The target is a MIP18 family-like domain-containing protein from Streptomyces.

Target sequence: MSGVSEDQLAEALEGAVGEVLATLGLGILSRMTLSIEVIDRDGDLGLFTVAAPANMPVWDRIGLLRYALTELEANSVGHAVAARLRNEEDE

Starting antibody Fv, numbered sequentially along each chain: VH: EVQLVQSGAEVKKPGSSVKVSCKASGGNIKLYYISWVRQAPGQGLEWMGVILLLLDITNYAQKFQGRVTITADESTSTAYMELSSLRSEDTAVYYCARRHLMPFIREGDYWGQGTLVTVSS VL: NFMLTQPHSVSESPGKTVTISCTRSSGSIGEGWVQWYQQRPGSAPTTVIYEDNKRPSGVPDRFSGSIDSSSNSASLTISGLKTEDEADYYCQSANSSTRIKVFGGGTKLTVL

Predicted complex (target, then binder):
Amino acid sequence: MSGVSEDQLAEALEGAVGEVLATLGLGILSRMTLSIEVIDRDGDLGLFTVAAPANMPVWDRIGLLRYALTELEANSVGHAVAARLRNEEDE
Amino acid sequence: EVQLVQSGAEVKKPGSSVKVSCKASGGNIKLYYISWVRQAPGQGLEWMGVILLLLDITNYAQKFQGRVTITADESTSTAYMELSSLRSEDTAVYYCARRHLMPFIREGDYWGQGTLVTVSS
Amino acid sequence: NFMLTQPHSVSESPGKTVTISCTRSSGSIGEGWVQWYQQRPGSAPTTVIYEDNKRPSGVPDRFSGSIDSSSNSASLTISGLKTEDEADYYCQSANSSTRIKVFGGGTKLTVL
């Protein structure tokens, strides 16, 4: 259906994510942010960003993103250090 | 609204190159597809290529492959189109246009004012 | 690789309705988005329709876009014609596999 609104997309994804978490026994959805890449009808990339609940303040959204980024950066450093140590020991 | 301001008109000799700039204000240039389109005198619009800086994507029309290079500089919010081995039939107005990567924000393309490039024969 | 064919010119009286066609030579018109651009003499193009039938803010609702699968074409319809609508109009679509963009040849609209 063309004309899907940003709010409709966010609400649908919020429901689906919450249901998956409940089914897997992982908890009740509190807040989420998603970055979604699609290939559109022209074959071009489009980016959707979704946050829920719909009225989540920008500073809470930023905090959630900052938390995720911090974890990714720490993991990347850890993986690089571990790989370096393996290479040195194998030599 | 975000404006695209292009560099001034140029007169070039056959065989040389031209580099046209397109400065975007009011947004992060990385989040836009920046396209280049030209229009020869009295003729229609001709698509040349596109850049999306965020994902390091470029794509060129086959006609210009090998002669055109499209680049962008995030720090100056400026895109560039360089066309080499110029011929008289490259005389045209060159436009840049932008389209936001994010579908809910975009409202189609916004065009620069155009840059006349004249290749003297 | 495909072409988009537009009539060279169309004309109509103020207050009337005009339709400008854009026919795709190969592949389906529905495989890529269709954009429509207005270009007044001496000016850069401006978008009047994007993604088949959407209007940017500031474009009057008397401009509309449509797709006809059976004729493999897109149309720009302008109702309530005004003299300021006199311009060249271009359709544009894409090859979705190569992401190459293609413009139609353009249509000169004269408002008599």

Every structure and every effect on binding described here was computed by a model, not measured.

## Mutant 1: heavy-chain Phe104

With arginine in place of heavy-chain Phe104, in CDR-H3, predicted binding was weaker than for the starting design, which served as the first baseline. The phenyl ring had rested against target Ser5, Glu6, Leu9 and Phe48, where a helix lies beside a strand. The model could not place the mutant with confidence. A charged side chain is probably a poor match for the nonpolar Leu9 and Phe48.

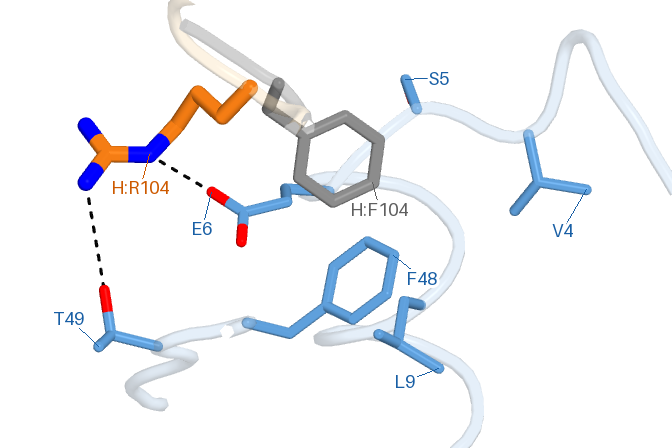
Arginine (orange) in place of heavy-chain Phe104 (gray), with target residues in blue, including Ser5, Glu6, Leu9 and Phe48. Here and below, any dashes link polar atoms that lie close in one sampled model; only those that persist from model to model count as bonds in the text.

## Mutant 2: light-chain Glu31 and Lys101

Tyrosine in place of light-chain Glu31 (CDR-L1), together with valine in place of light-chain Lys101 (CDR-L3), gave a poorer predicted binder. Glu31 had only grazed target Arg41, whereas Lys101 had formed salt bridges with target Asp42 and Asp44. No reliable arrangement emerged for the mutant. Losing the positive charge is a plausible cause, although the two edits cannot be separated here.

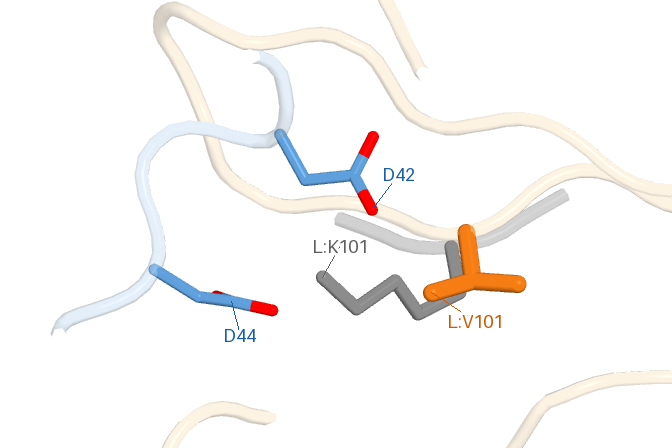
Valine in place of light-chain Lys101, with target Asp42 and Asp44.

## Mutant 3: light-chain Lys101

The mutant with glutamate in place of light-chain Lys101 underperformed in silico. Its geometry was uncertain, but the edit put a negative charge where lysine had paired with target Asp42 and Asp44, presumably turning attraction into repulsion.

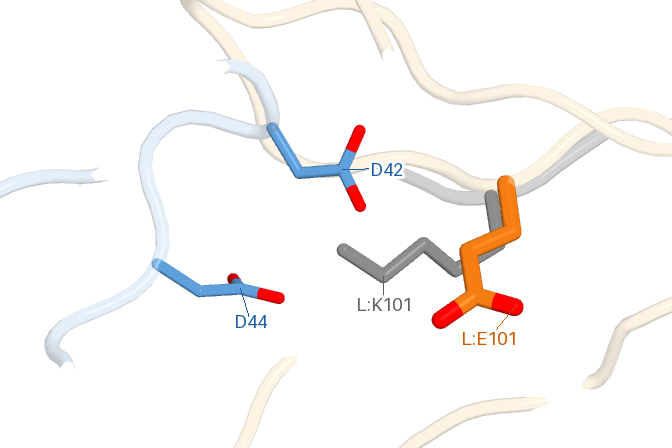
Glutamate in place of light-chain Lys101, with target Asp42 and Asp44.

## Mutant 4: light-chain Gly32 and Asn95

Serine in place of light-chain Gly32 (CDR-L1) and valine in place of light-chain Asn95 (CDR-L3) left predicted binding about the same. Serine preserved the backbone hydrogen bond to target Arg41, and valine, like asparagine, hardly reached target Asp42. Elsewhere, heavy-chain Met102 lost contact with target Thr49. Neither edit entered the baseline.

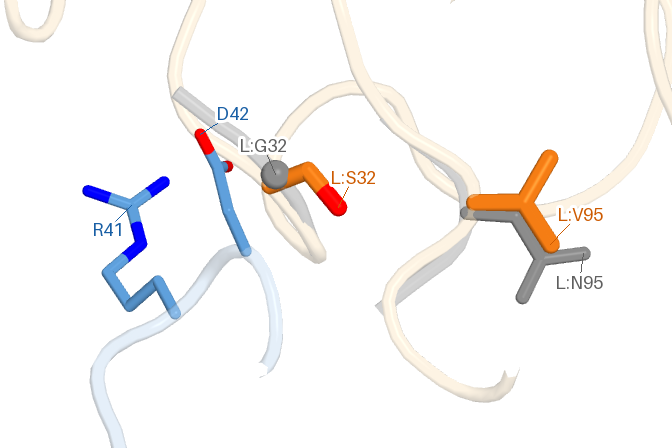
Serine and valine in place of light-chain Gly32 and Asn95, with target Arg41 and Asp42.

## Mutant 5: heavy-chain Tyr33

Threonine in place of heavy-chain Tyr33, in CDR-H1, made the antibody less likely to bind, by the model. Tyrosine had lain against target Asp44 and hydrogen-bonded to the backbone of target Leu45. The mutant's contacts could not be assigned reliably. Threonine also has a hydroxyl, but is probably too short to deliver it to that strand.

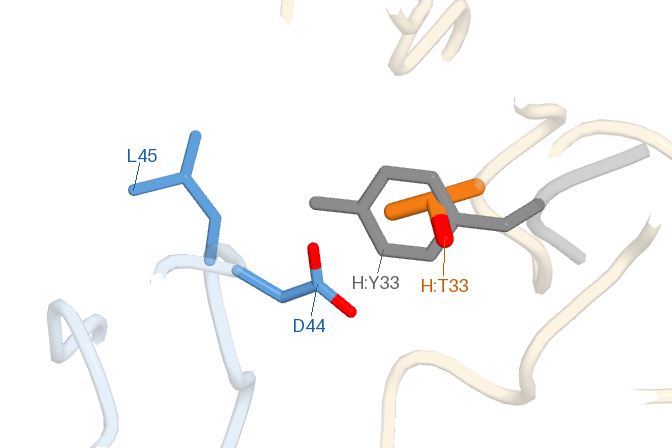
Threonine in place of heavy-chain Tyr33, with target Asp44 and Leu45.

## Mutant 6: light-chain Trp33

Aspartate in place of light-chain Trp33, a framework residue, roughly matched the baseline in silico and was not kept. Tryptophan had covered target Arg41 and Asp42. Aspartate retained the backbone hydrogen bond to Asp42 and added a salt bridge with Arg41, but brought its negative charge close to Asp42. Heavy-chain Met102 again lost target Thr49. The gains and losses may have cancelled.

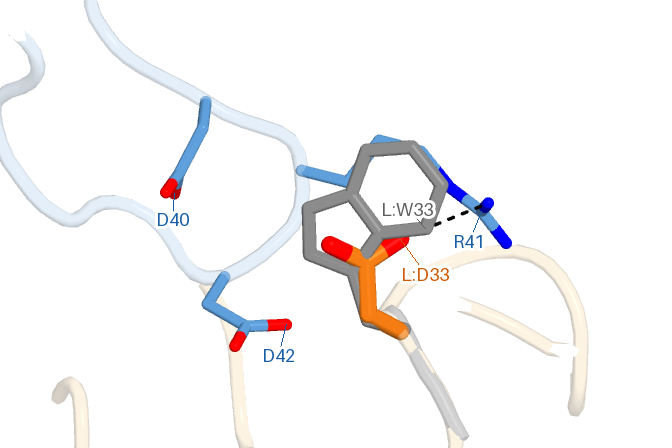
Aspartate in place of light-chain Trp33, with target Asp40, Arg41 and Asp42.

## Mutant 7: heavy-chain Tyr33

Predicted binding was weaker with alanine in place of heavy-chain Tyr33. The model settled on no dependable complex. A methyl group can replace neither the ring against target Asp44 nor the hydrogen bond to target Leu45. Together with the threonine result, this suggests that the position needs tyrosine's reach.

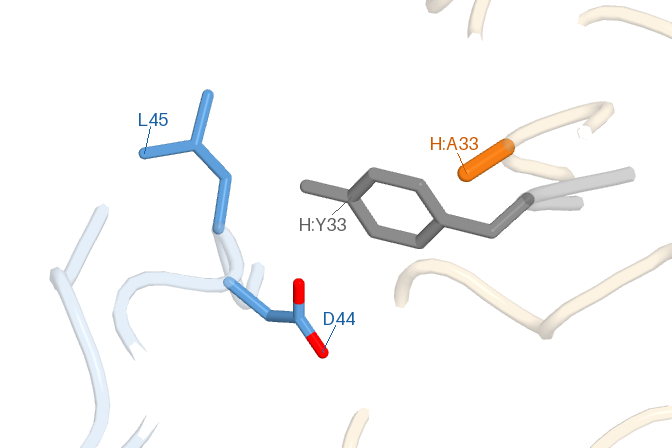
Alanine in place of heavy-chain Tyr33, with target Asp44 and Leu45.

## Mutant 8: heavy-chain Arg106 and light-chain Gly32

Lysine in place of heavy-chain Arg106 (CDR-H3), combined with valine in place of light-chain Gly32, produced a far poorer predicted binder. Arginine had formed a salt bridge with target Asp40, and glycine a backbone hydrogen bond with target Arg41. Lysine keeps the charge but lacks arginine's forked hydrogen-bonding group, while branched valine may strain a loop that accepts glycine or serine. With two edits and no trustworthy structure, the cause remained open.

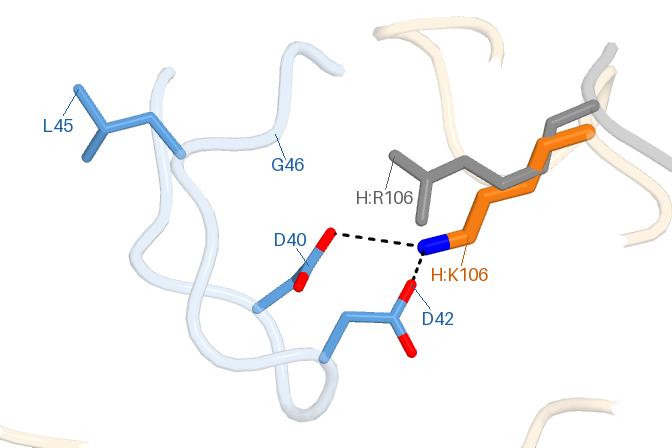
Lysine in place of heavy-chain Arg106, with target Asp40, Asp42, Leu45 and Gly46.

## Mutant 9: heavy-chain Leu55 and light-chain Gly32

With tyrosine in place of heavy-chain Leu55 (CDR-H2) and serine in place of light-chain Gly32, predicted binding was stronger. Leucine had only brushed target Glu37 and Leu45; tyrosine lay against both and hydrogen-bonded to Glu37. Serine kept the backbone bond to target Arg41 and added contact with target Asp42. Heavy-chain Leu101 also exchanged contact with target Gly46 for Leu45.

The same serine had brought no gain in mutant 4, which hints that a longer, polar side chain reaching Glu37 mattered, but neither edit was tested alone. Both were carried into the new baseline.

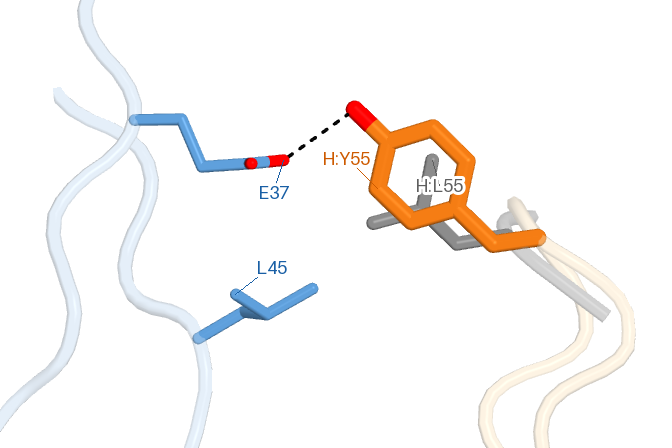
Tyrosine in place of heavy-chain Leu55, with target Glu37 and Leu45.

## Mutant 10: heavy-chain Phe104

Asparagine in place of heavy-chain Phe104 underperformed the new baseline in silico. It still touched target Glu6 and Phe48 but no longer Ser5 or Leu9, and heavy-chain Tyr55 lost its close fit against target Glu37. Like the arginine result, this suggests that the patch prefers a large nonpolar side chain.

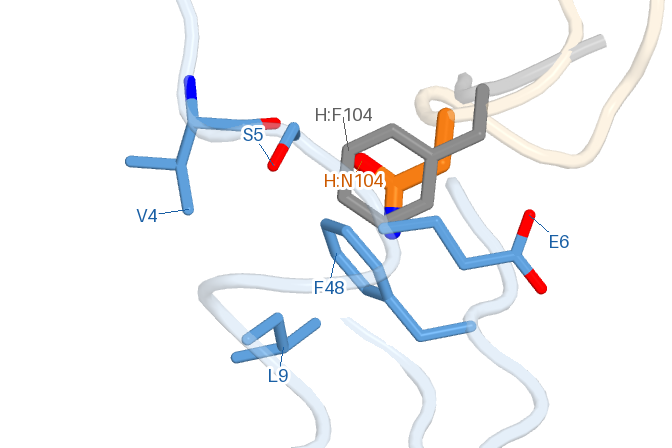
Asparagine in place of heavy-chain Phe104, with target Val4, Ser5, Glu6, Leu9 and Phe48.

## Mutant 11: light-chain Glu31

Aspartate in place of light-chain Glu31 made no appreciable difference to predicted binding, and the baseline stood. Both acids had only marginal contact with target Arg41, so shortening the side chain probably disturbed little.

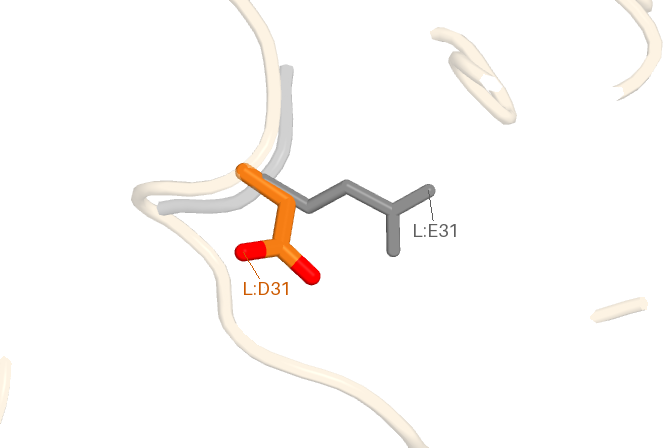
Aspartate in place of light-chain Glu31, with no target residue near enough to be drawn.

## Mutant 12: light-chain Ala94 and Ser96

Phenylalanine in place of light-chain Ala94 and leucine in place of light-chain Ser96, both in CDR-L3, made binding far less likely, by the model. Both small residues had fitted against target Asp42. Phenylalanine contacted target Asp42 and Gly43, while leucine merely skimmed Arg41 and Gly43.

Nearby, light-chain Ser32 lost its backbone bond to target Arg41 and its contact with Asp42, and light-chain Trp33 lost its backbone bond to Asp42. A new salt bridge from heavy-chain Arg99 to target Asp42 did not compensate. Added bulk at one or both positions probably unseated this target loop.

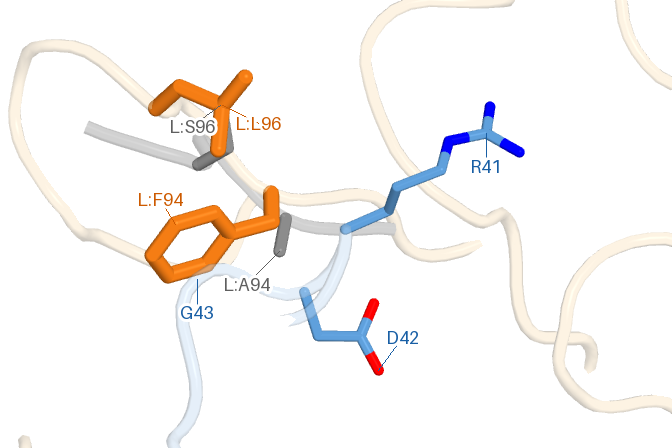
Phenylalanine and leucine in place of light-chain Ala94 and Ser96, with target Arg41, Asp42 and Gly43.

## Mutant 13: heavy-chain Tyr55

Lysine in place of heavy-chain Tyr55 gave a comparable predicted binder. It replaced the hydrogen bond to target Glu37 with a salt bridge and still leaned on target Leu45, while heavy-chain Leu101 regained target Gly46. An aromatic ring therefore seems unnecessary if a long side chain can offer Glu37 a polar partner. The baseline kept tyrosine.

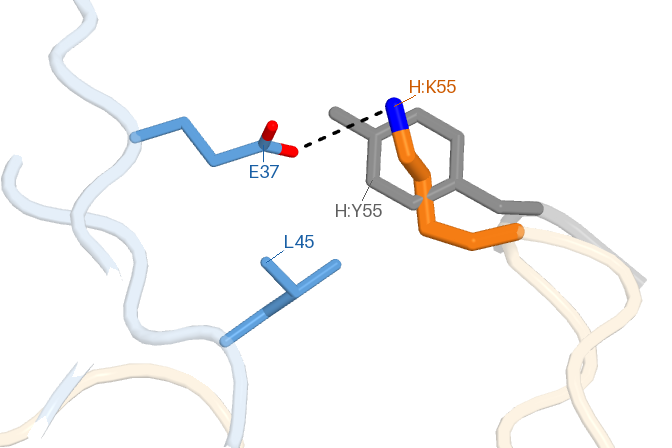
Lysine in place of heavy-chain Tyr55, with target Glu37 and Leu45.

## Mutant 14: heavy-chain Met102

Aspartate in place of heavy-chain Met102, in CDR-H3, outperformed the baseline in silico. Methionine had rested on target Leu47 and Thr49. Aspartate instead contacted target Phe48 and formed a backbone-to-backbone hydrogen bond with Leu47.

Closer pairing with the target strand may have helped, but the contacts do not fully explain the gain. The new charge lay near target Glu6, and heavy-chain Tyr55, Leu101 and Pro103 lost packing against target Glu37, Leu45 and Gly46, respectively. The edit joined the baseline.

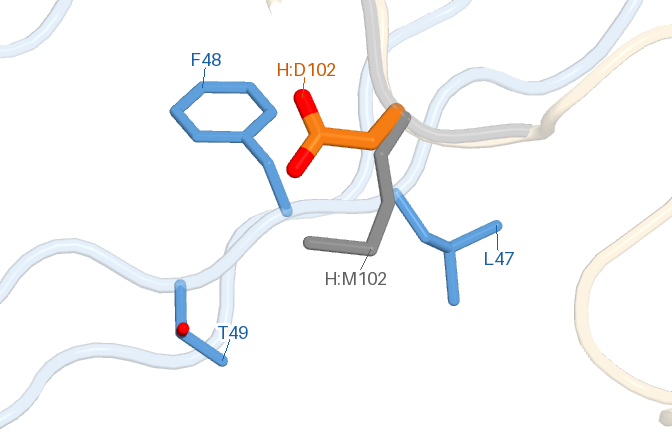
Aspartate in place of heavy-chain Met102, with target Leu47, Phe48 and Thr49.

## Mutant 15: light-chain Asp52

Predicted binding was essentially unchanged with tryptophan in place of light-chain Asp52, in CDR-L2. The salt bridge with target Arg41 gave way to packing against that residue. Light-chain Ser32 lost its hold on target Arg41 and Asp42, and light-chain Trp33 lost target Asp40. In possible compensation, heavy-chain Phe104 reached target Met1 and light-chain Lys101 regained a salt bridge with target Asp42. The edit was not kept.

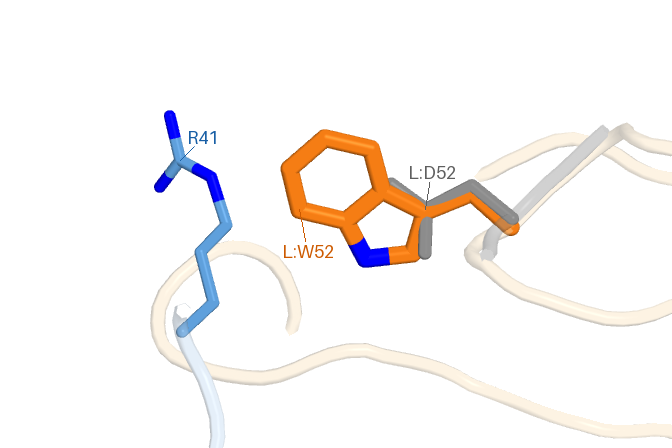
Tryptophan in place of light-chain Asp52, with target Arg41.

## What the predictions favor

The best design of the series was mutant 14, with tyrosine in place of heavy-chain Leu55, aspartate in place of heavy-chain Met102 and serine in place of light-chain Gly32. It was a far better predicted binder than the starting design, although the model was only moderately confident of its interface.

Final sequence: VH: EVQLVQSGAEVKKPGSSVKVSCKASGGNIKLYYISWVRQAPGQGLEWMGVILLLYDITNYAQKFQGRVTITADESTSTAYMELSSLRSEDTAVYYCARRHLDPFIREGDYWGQGTLVTVSS VL: NFMLTQPHSVSESPGKTVTISCTRSSGSIGESWVQWYQQRPGSAPTTVIYEDNKRPSGVPDRFSGSIDSSSNSASLTISGLKTEDEADYYCQSANSSTRIKVFGGGTKLTVL

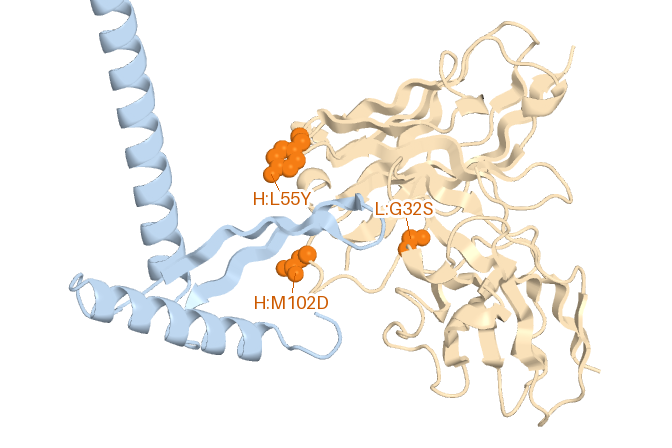
The final complex, with the target pale blue, the antibody pale orange and the side chains that differ from the start as orange spheres.

The predictions favor a heavy chain whose backbone, at Leu101 and Asp102, pairs with target Leu47. Alongside this, they favor phenylalanine at heavy-chain 104 against target Leu9 and Phe48, tyrosine at heavy-chain 33 reaching target Asp44 and Leu45, and probably a long hydrogen-bond donor, tyrosine or lysine, at heavy-chain 55 facing target Glu37.

Target Asp40 and Asp44 are met by positive charges from heavy-chain Arg99 and Arg106 and light-chain Lys101. The target loop at Arg41 and Asp42 appears best held by light-chain backbone hydrogen bonds, with small residues at light-chain 32, 94 and 96. Light-chain 31, 33, 52 and 95 each tolerated a replacement.

By the model, the things to avoid are a polar residue at heavy-chain 104, a short one at heavy-chain 33, a negative charge at light-chain 101, and bulky residues placed together at light-chain 94 and 96.